The target is an Ig-like domain-containing protein from Mandibulata. Its binding site is a largely hydrophobic patch of β-strands and adjoining loops, and the binder is a nanobody. All structures and outcomes here are computed, and none has been checked by experiment.

Target sequence: MASILPEFMETVSNKTVPIGREAILSCVVNHLGKHKVAWVKVDTQTILTIHNHVITRNYRITLTHSDHRYWHLHINNVQESDRGYYMCQINTVPMRSVQGYLEVV

Starting nanobody: QVQLQESGGGLVQAGGSLRLSCAASGTTSSIQFMGWYRQAPGKERELVAGIVLEDYTLYADSVKSRFTISRDNAKNTVYLQMNSLKPEDTAVYYCAASGPLLWAPAYWGQGTQVTVSS

In silico complex, binder last:
Amino acid sequence: MASILPEFMETVSNKTVPIGREAILSCVVNHLGKHKVAWVKVDTQTILTIHNHVITRNYRITLTHSDHRYWHLHINNVQESDRGYYMCQINTVPMRSVQGYLEVV
Amino acid sequence: QVQLQESGGGLVQAGGSLRLSCAASGTTSSIQFMGWYRQAPGKERELVAGIVLEDYTLYADSVKSRFTISRDNAKNTVYLQMNSLKPEDTAVYYCAASGPLLWAPAYWGQGTQVTVSS
């Protein structure tokens, strides 16, 4: 039986967040199935999360998720260094990804 | 400039075991994922197992509990212990390494054949 491949329902929305507040970047996928999601900060080439695990040592980063569909990266107490592009990756072959920008004011 | 060299493939009877090794050389400081993909004839290349950063391990559902990935950081080498091998495990096994694009490996080995006979 042919399997249904994961698809992104939307790009990661760009956000503008004041220093000290919380930023939430969302990755929304359908049909994730056995595949896994990862969040990466593109401009620092830093892996933040793999599936349901937060692997970065940046304590301000947390992850919430539901229904294998919604993957929310939380960046608490936003700092200037958090500015930049964030990418949500799915481990299909070839890899699929969407990204968005966090502006810090 | 990373080079990956696999070893340990071969022919084995169903139920048997093999251990694959992959040594990385070159500018390995940028590697954040090392692991194995496999490709059987007529099939797509698929992830088998990998290690991200220090010790976060990943496995394909089809090999979970039978295969174990491990790493010797001093040698920049990862190992895949394959137990309870089945004919459907027959494939060319490729070592792969990536940076922050975890699922798009920048470096590939030449591949090592694993053949499991019934």

Numbering is sequential along each chain and follows no antibody scheme. At the start, the binder's CDR1 meets target Q45 and I47, CDR2 covers target I50, H53 and I55, and CDR3 lies across the surface around target Q89 and M95. Each variant mutates the incumbent, the best binder so far, and is compared with it.

## Variant 1: P100F/L101F/W103I

In CDR3, P100 touches target Q45 and hydrogen-bonds through its backbone to Q89. L101 rests on target M87 and M95, and W103 on target A38, Q89, I90, N91 and M95. The predicted interaction loses strength against the starting design, which stays. No reliable pose emerges. Losing the broad indole may matter, but the mutations cannot be separated.

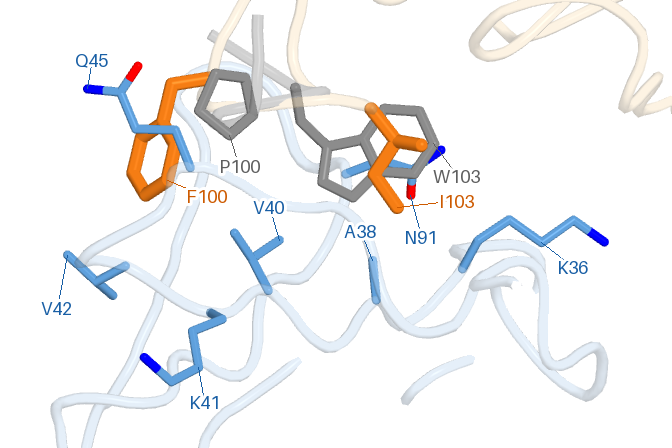
W103I and P100F near target A38, V40, Q45 and N91, with old side chains gray, new ones orange and target residues blue. Each close-up shows one of several predicted models, with close polar atoms joined by dashes; the text counts only contacts that most of the models share.

## Variant 2: Y56N/G99P/A104W

Y56 in CDR2 lies against target I50 and H53. In CDR3, G99 grazes target I47 and A104 meets target M95. Together these mutations hurt predicted binding and are dropped. The binder cannot be placed with confidence, so contacts offer no explanation.

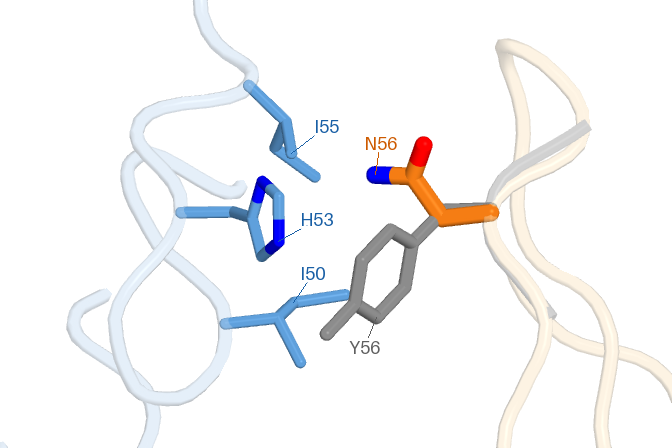
Y56N, overlaid on the earlier design's pose, beside target I50, H53 and I55.

## Variant 3: Y56K/G99R/W103F

Positive charges replace Y56, beside target I50 and H53, and G99, beside target I47. W103 gets a smaller ring at its site around target A38 and N91. As a result, predicted affinity decreases, and the incumbent stays. The pose is uncertain, though charges may suit these nonpolar surroundings poorly.

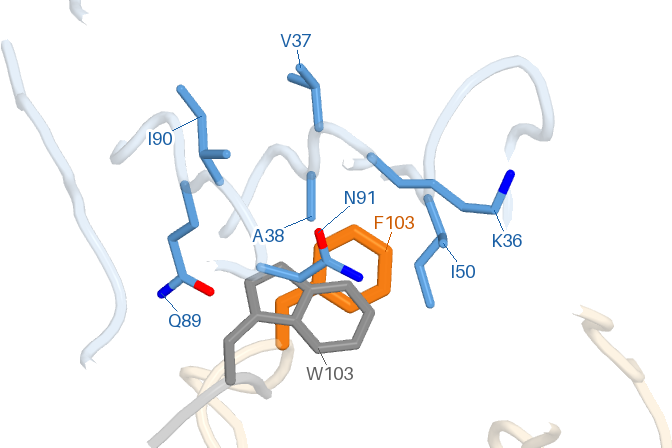
W103F among target A38, Q89, I90 and N91.

## Variant 4: L53V/P100G/L101N

L53 in CDR2 touches target I55, P100 meets target Q45 and Q89, and L101 covers target M87 and M95. This variant is predicted to bind far more tightly and becomes the incumbent.

G100 keeps the backbone bond to target Q89, N101 retains target M95, and V53 only brushes target I47 and I55. Binder E54 gains a salt bridge to target R57, while binder Q32 loses its hydrogen bond to the target Q45 backbone. Replacing rigid proline with glycine may let CDR3 settle better, although no mutation earns the credit alone.

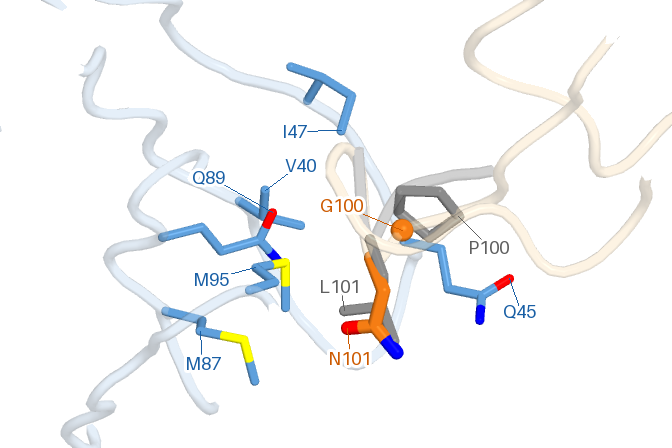
P100G and L101N near target Q45, M87, Q89 and M95.

## Variant 5: E54Q/L58W/L102Y

In CDR2, E54 pairs with target R57 and L58 skims target K36 and I50. L102 in CDR3 sits on target I47 and I50, its backbone bonded to Q89. Upon mutation, the complex is expected to form far less readily, so the incumbent stays. No dependable pose results. Lost charge and added bulk are both plausible causes.

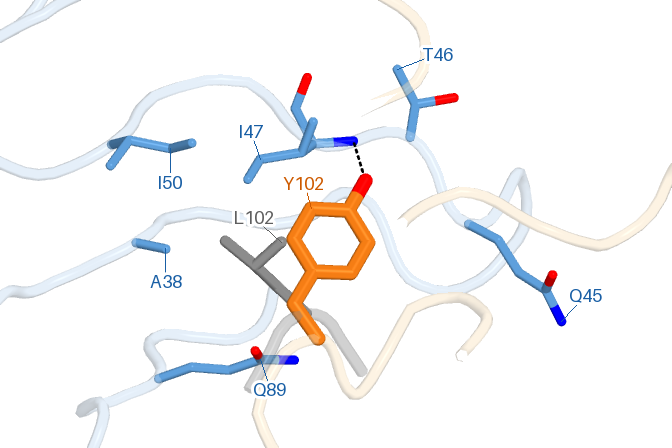
L102Y near target A38, I47, I50 and Q89.

## Variant 6: L58E/N101D/L102F

L58 lies at the edge of target K36 and I50, N101 touches target M95, and L102 engages target I47, I50 and Q89. Once these mutations are introduced, the modelled interaction weakens, and they are discarded.

E58 forms a salt bridge with target K36, and D101 hydrogen-bonds to target Q89. F102 reaches target A38 but loses the backbone bond to Q89, and binder D61 loses its salt bridge to target K34. The new contacts apparently fail to repay those losses.

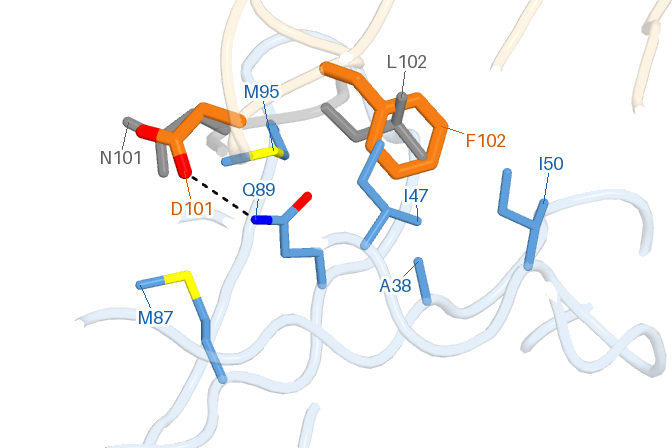
L102F and N101D near target A38, I47, Q89 and M95.

## Variant 7: V53A/N101V/L102N

V53 brushes target I47 and I55, N101 meets target M95, and L102 covers target I47 and I50. The predicted interaction loses much of its strength against the incumbent, which stays. N102 leaves both isoleucines, V101 moves to target Q45, and both CDR3 backbone bonds to target Q89 disappear. A polar amide probably substitutes poorly for leucine on this patch, though it is not tested alone.

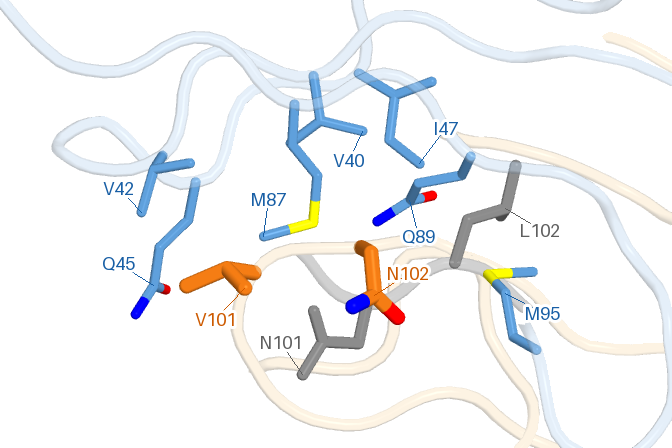
L102N and N101V near target Q45, I47, Q89 and M95.

## Variant 8: V53I

V53 makes only glancing contact with target I47 and I55. Enlarging it leaves predicted binding about the same, and valine stays. I53 finds no stable contact, so the extra carbon seems to go unused.

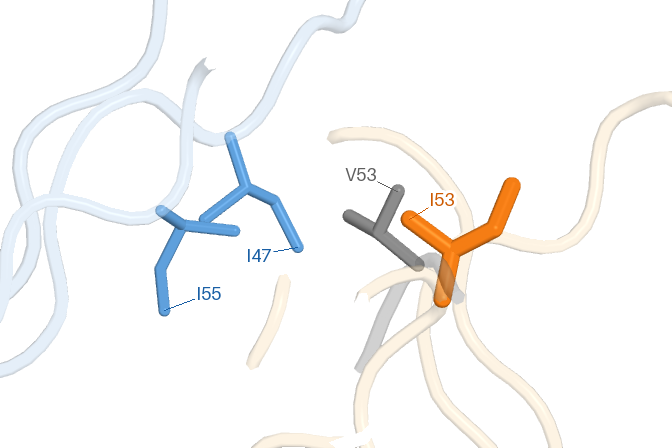
V53I beside target I47 and I55.

## Variant 9: Y56L

In the incumbent, Y56 lies against target I50, H53 and I55. With leucine, predicted affinity decreases sharply, so tyrosine stays. L56 touches the same residues, while the bridge from binder D61 to target K34 is lost. The local contacts do not explain the drop, but a flat ring may fit better than a branched chain.

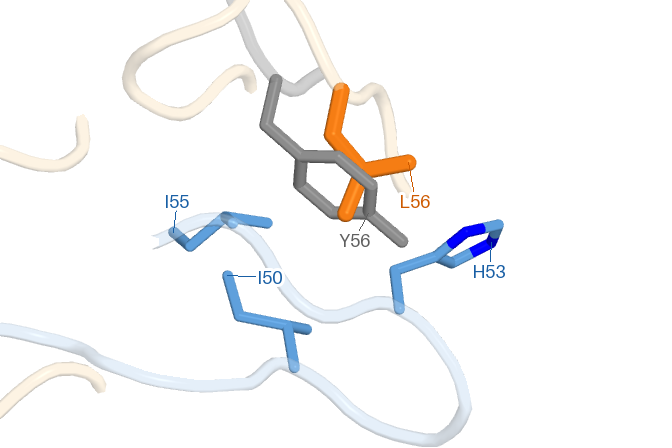
Y56L against target I50, H53 and I55.

## Variant 10: V53G

This mutation removes the side chain that skims target I47 and I55. The variant is predicted to bind more tightly and becomes the incumbent. G53 has no lasting target contact, but binder Q32 now rests on target Q45 and W103 reaches target K36. The gain comes despite binder D61 losing target K34. The effect looks indirect, perhaps arising from extra backbone freedom in CDR2.

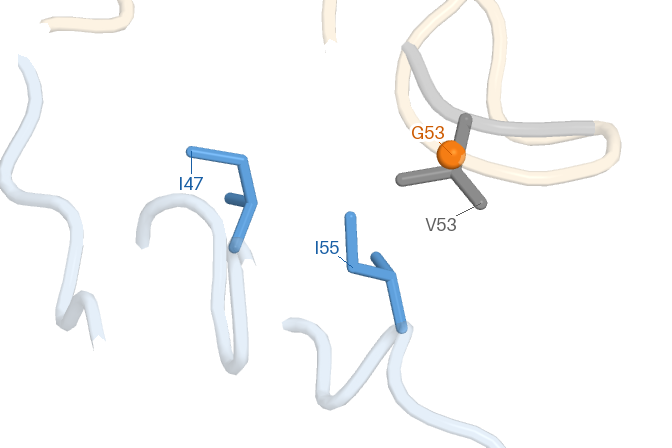
V53G beside target I47 and I55.

## Variant 11: L102I

L102 spans target I47 and I50 and bonds to Q89. Upon the switch to its isomer, the complex is expected to form less readily, and leucine stays. I102 keeps target I47 and the backbone bond but loses target I50, as does binder L58. Branching closer to the backbone probably spoils the fit across both isoleucines.

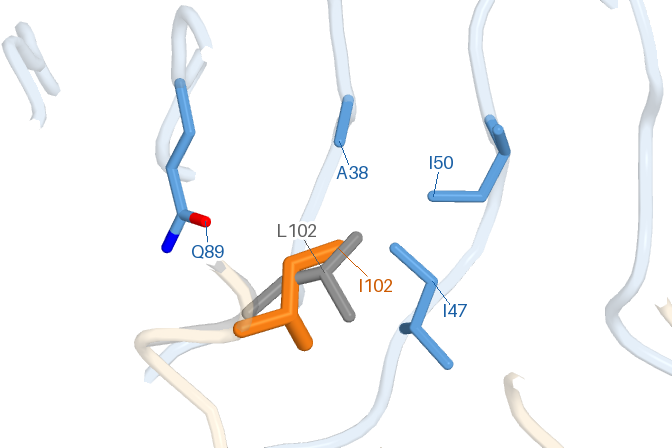
L102I near target I47, I50 and Q89.

## Variant 12: G100S

G100 contributes a backbone hydrogen bond to target Q89. Once serine is introduced, the modelled interaction weakens greatly, so glycine stays. S100 keeps that bond and presses on target Q45. Binder Q32 trades packing on Q45 for a bond to its backbone, L58 loses target I50, and W103 loses target K36. Even a small side chain here appears to unsettle the wider interface.

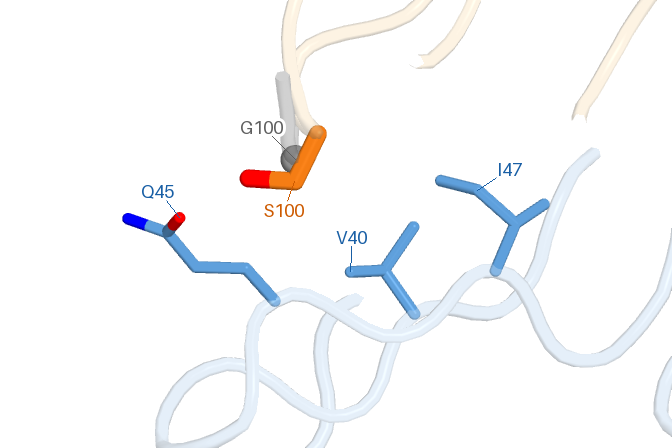
G100S near target V40, Q45 and I47.

## Variant 13: N101M

N101 rests on target M95. The variant's predicted interaction loses strength against the incumbent, which stays. M101 adds target M87, but binder L58 and L102 lose target I50, and W103 loses target K36. Reaching toward M87 may pull the binder off more useful contacts.

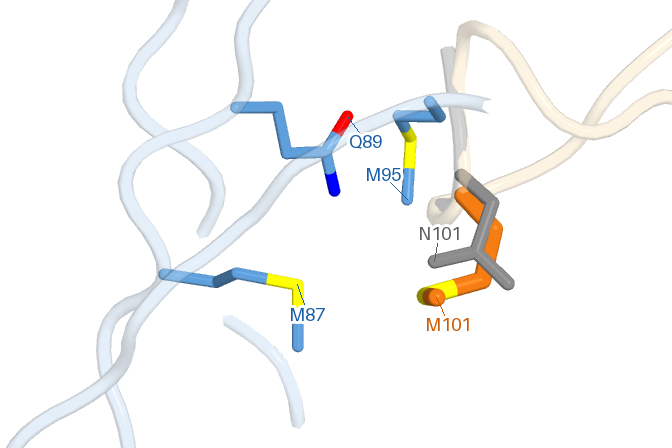
N101M near target M87, Q89 and M95.

## Variant 14: V52I/D55Q/Y56N

In CDR2, V52 touches target I47, I50 and I55, D55 pairs with target R57, and Y56 covers target I50, H53 and I55. These mutations badly hurt predicted binding and are dropped. Without a trustworthy pose, the lost ring and lost charge remain only suspects.

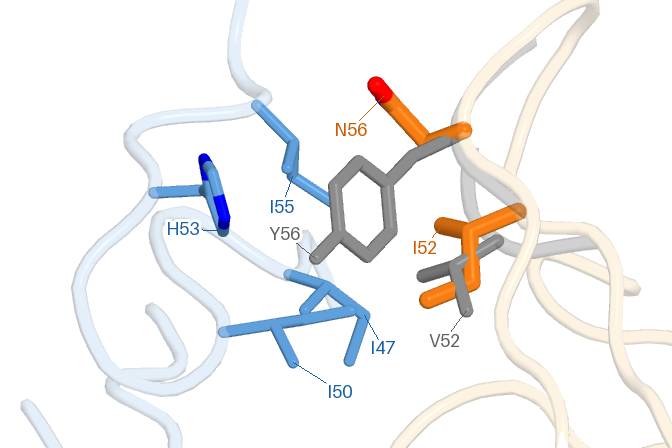
V52I and Y56N, overlaid on the earlier design's pose, near target I47, I50, H53 and I55.

## Variant 15: L102H

L102 ties CDR3 to target I47, I50 and Q89. As a result of this mutation, computed affinity falls steeply, and leucine stays. The binder shifts position, H102 ends up on target M87, and both backbone bonds to target Q89 vanish. The polar ring likely suits the isoleucine patch poorly.

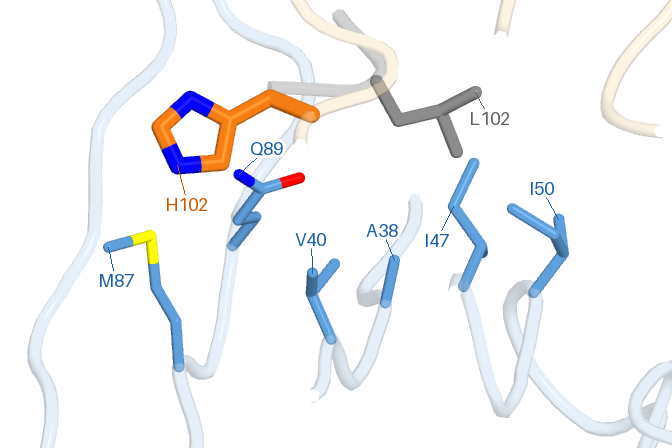
L102H near target I47, I50, M87 and Q89.

## Variant 16: W103F

W103 contacts target K36, A38, I50, Q89, I90, N91 and M95. With phenylalanine, the nanobody is predicted to bind more loosely, so tryptophan stays. F103 retains only target N91 and M95, and binder Q32, V52 and L102 each lose some packing. The smaller ring seems unable to span the site.

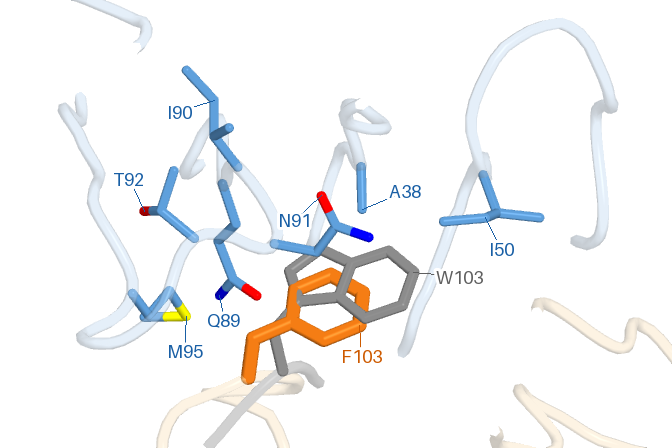
W103F among target A38, I50, Q89, N91 and M95.

## Variant 17: Y56H

Y56 sits against target I50, H53 and I55. Once histidine is introduced, the modelled interaction persists essentially unaltered, and the incumbent stays. H56 keeps the same partners. Set beside Y56L, this suggests that an aromatic ring matters more than the tyrosine hydroxyl.

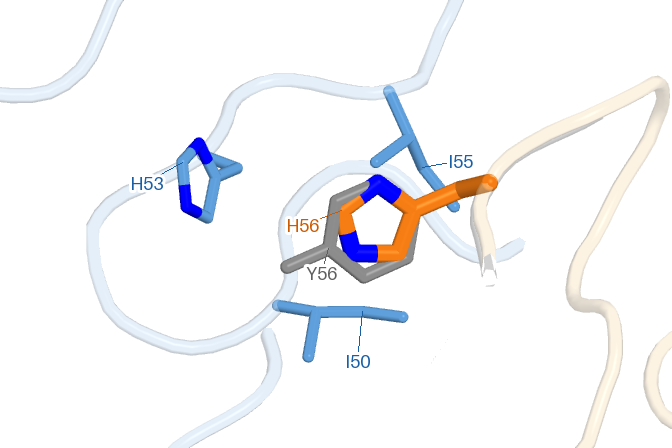
Y56H against target I50, H53 and I55.

## The resulting design

The best design is variant 10, which carries L53G/P100G/L101N relative to the start and is predicted to bind far better.

Final sequence: QVQLQESGGGLVQAGGSLRLSCAASGTTSSIQFMGWYRQAPGKERELVAGIVGEDYTLYADSVKSRFTISRDNAKNTVYLQMNSLKPEDTAVYYCAASGGNLWAPAYWGQGTQVTVSS

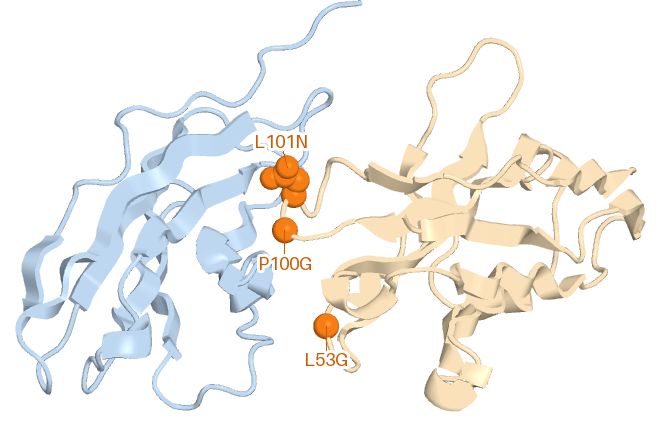
The final complex, with the target pale blue, the binder pale orange and side chains that differ from the start as orange spheres.

## What the target wants

The predictions favor a CDR3 anchored by L102, on target I47 and I50, and W103, whose indole spans target A38, N91, M95 and their neighbors. The backbones of binder G100 and L102 hydrogen-bond to target Q89. In CDR2, they favor an aromatic ring at 56, either tyrosine or histidine. Binder V52 covers the target isoleucines and acidic E54 and D55 pair with target R57, though none of these three is tested alone.

Around these anchors, the predictions favor glycine at binder positions 53 and 100, and asparagine over methionine at 101. They disfavor a side chain at 100, polar, aromatic or β-branched replacements at 102, a smaller residue at 103, and loss of the ring at 56. An added contact is not expected to help when it costs the anchors their packing or backbone bonds.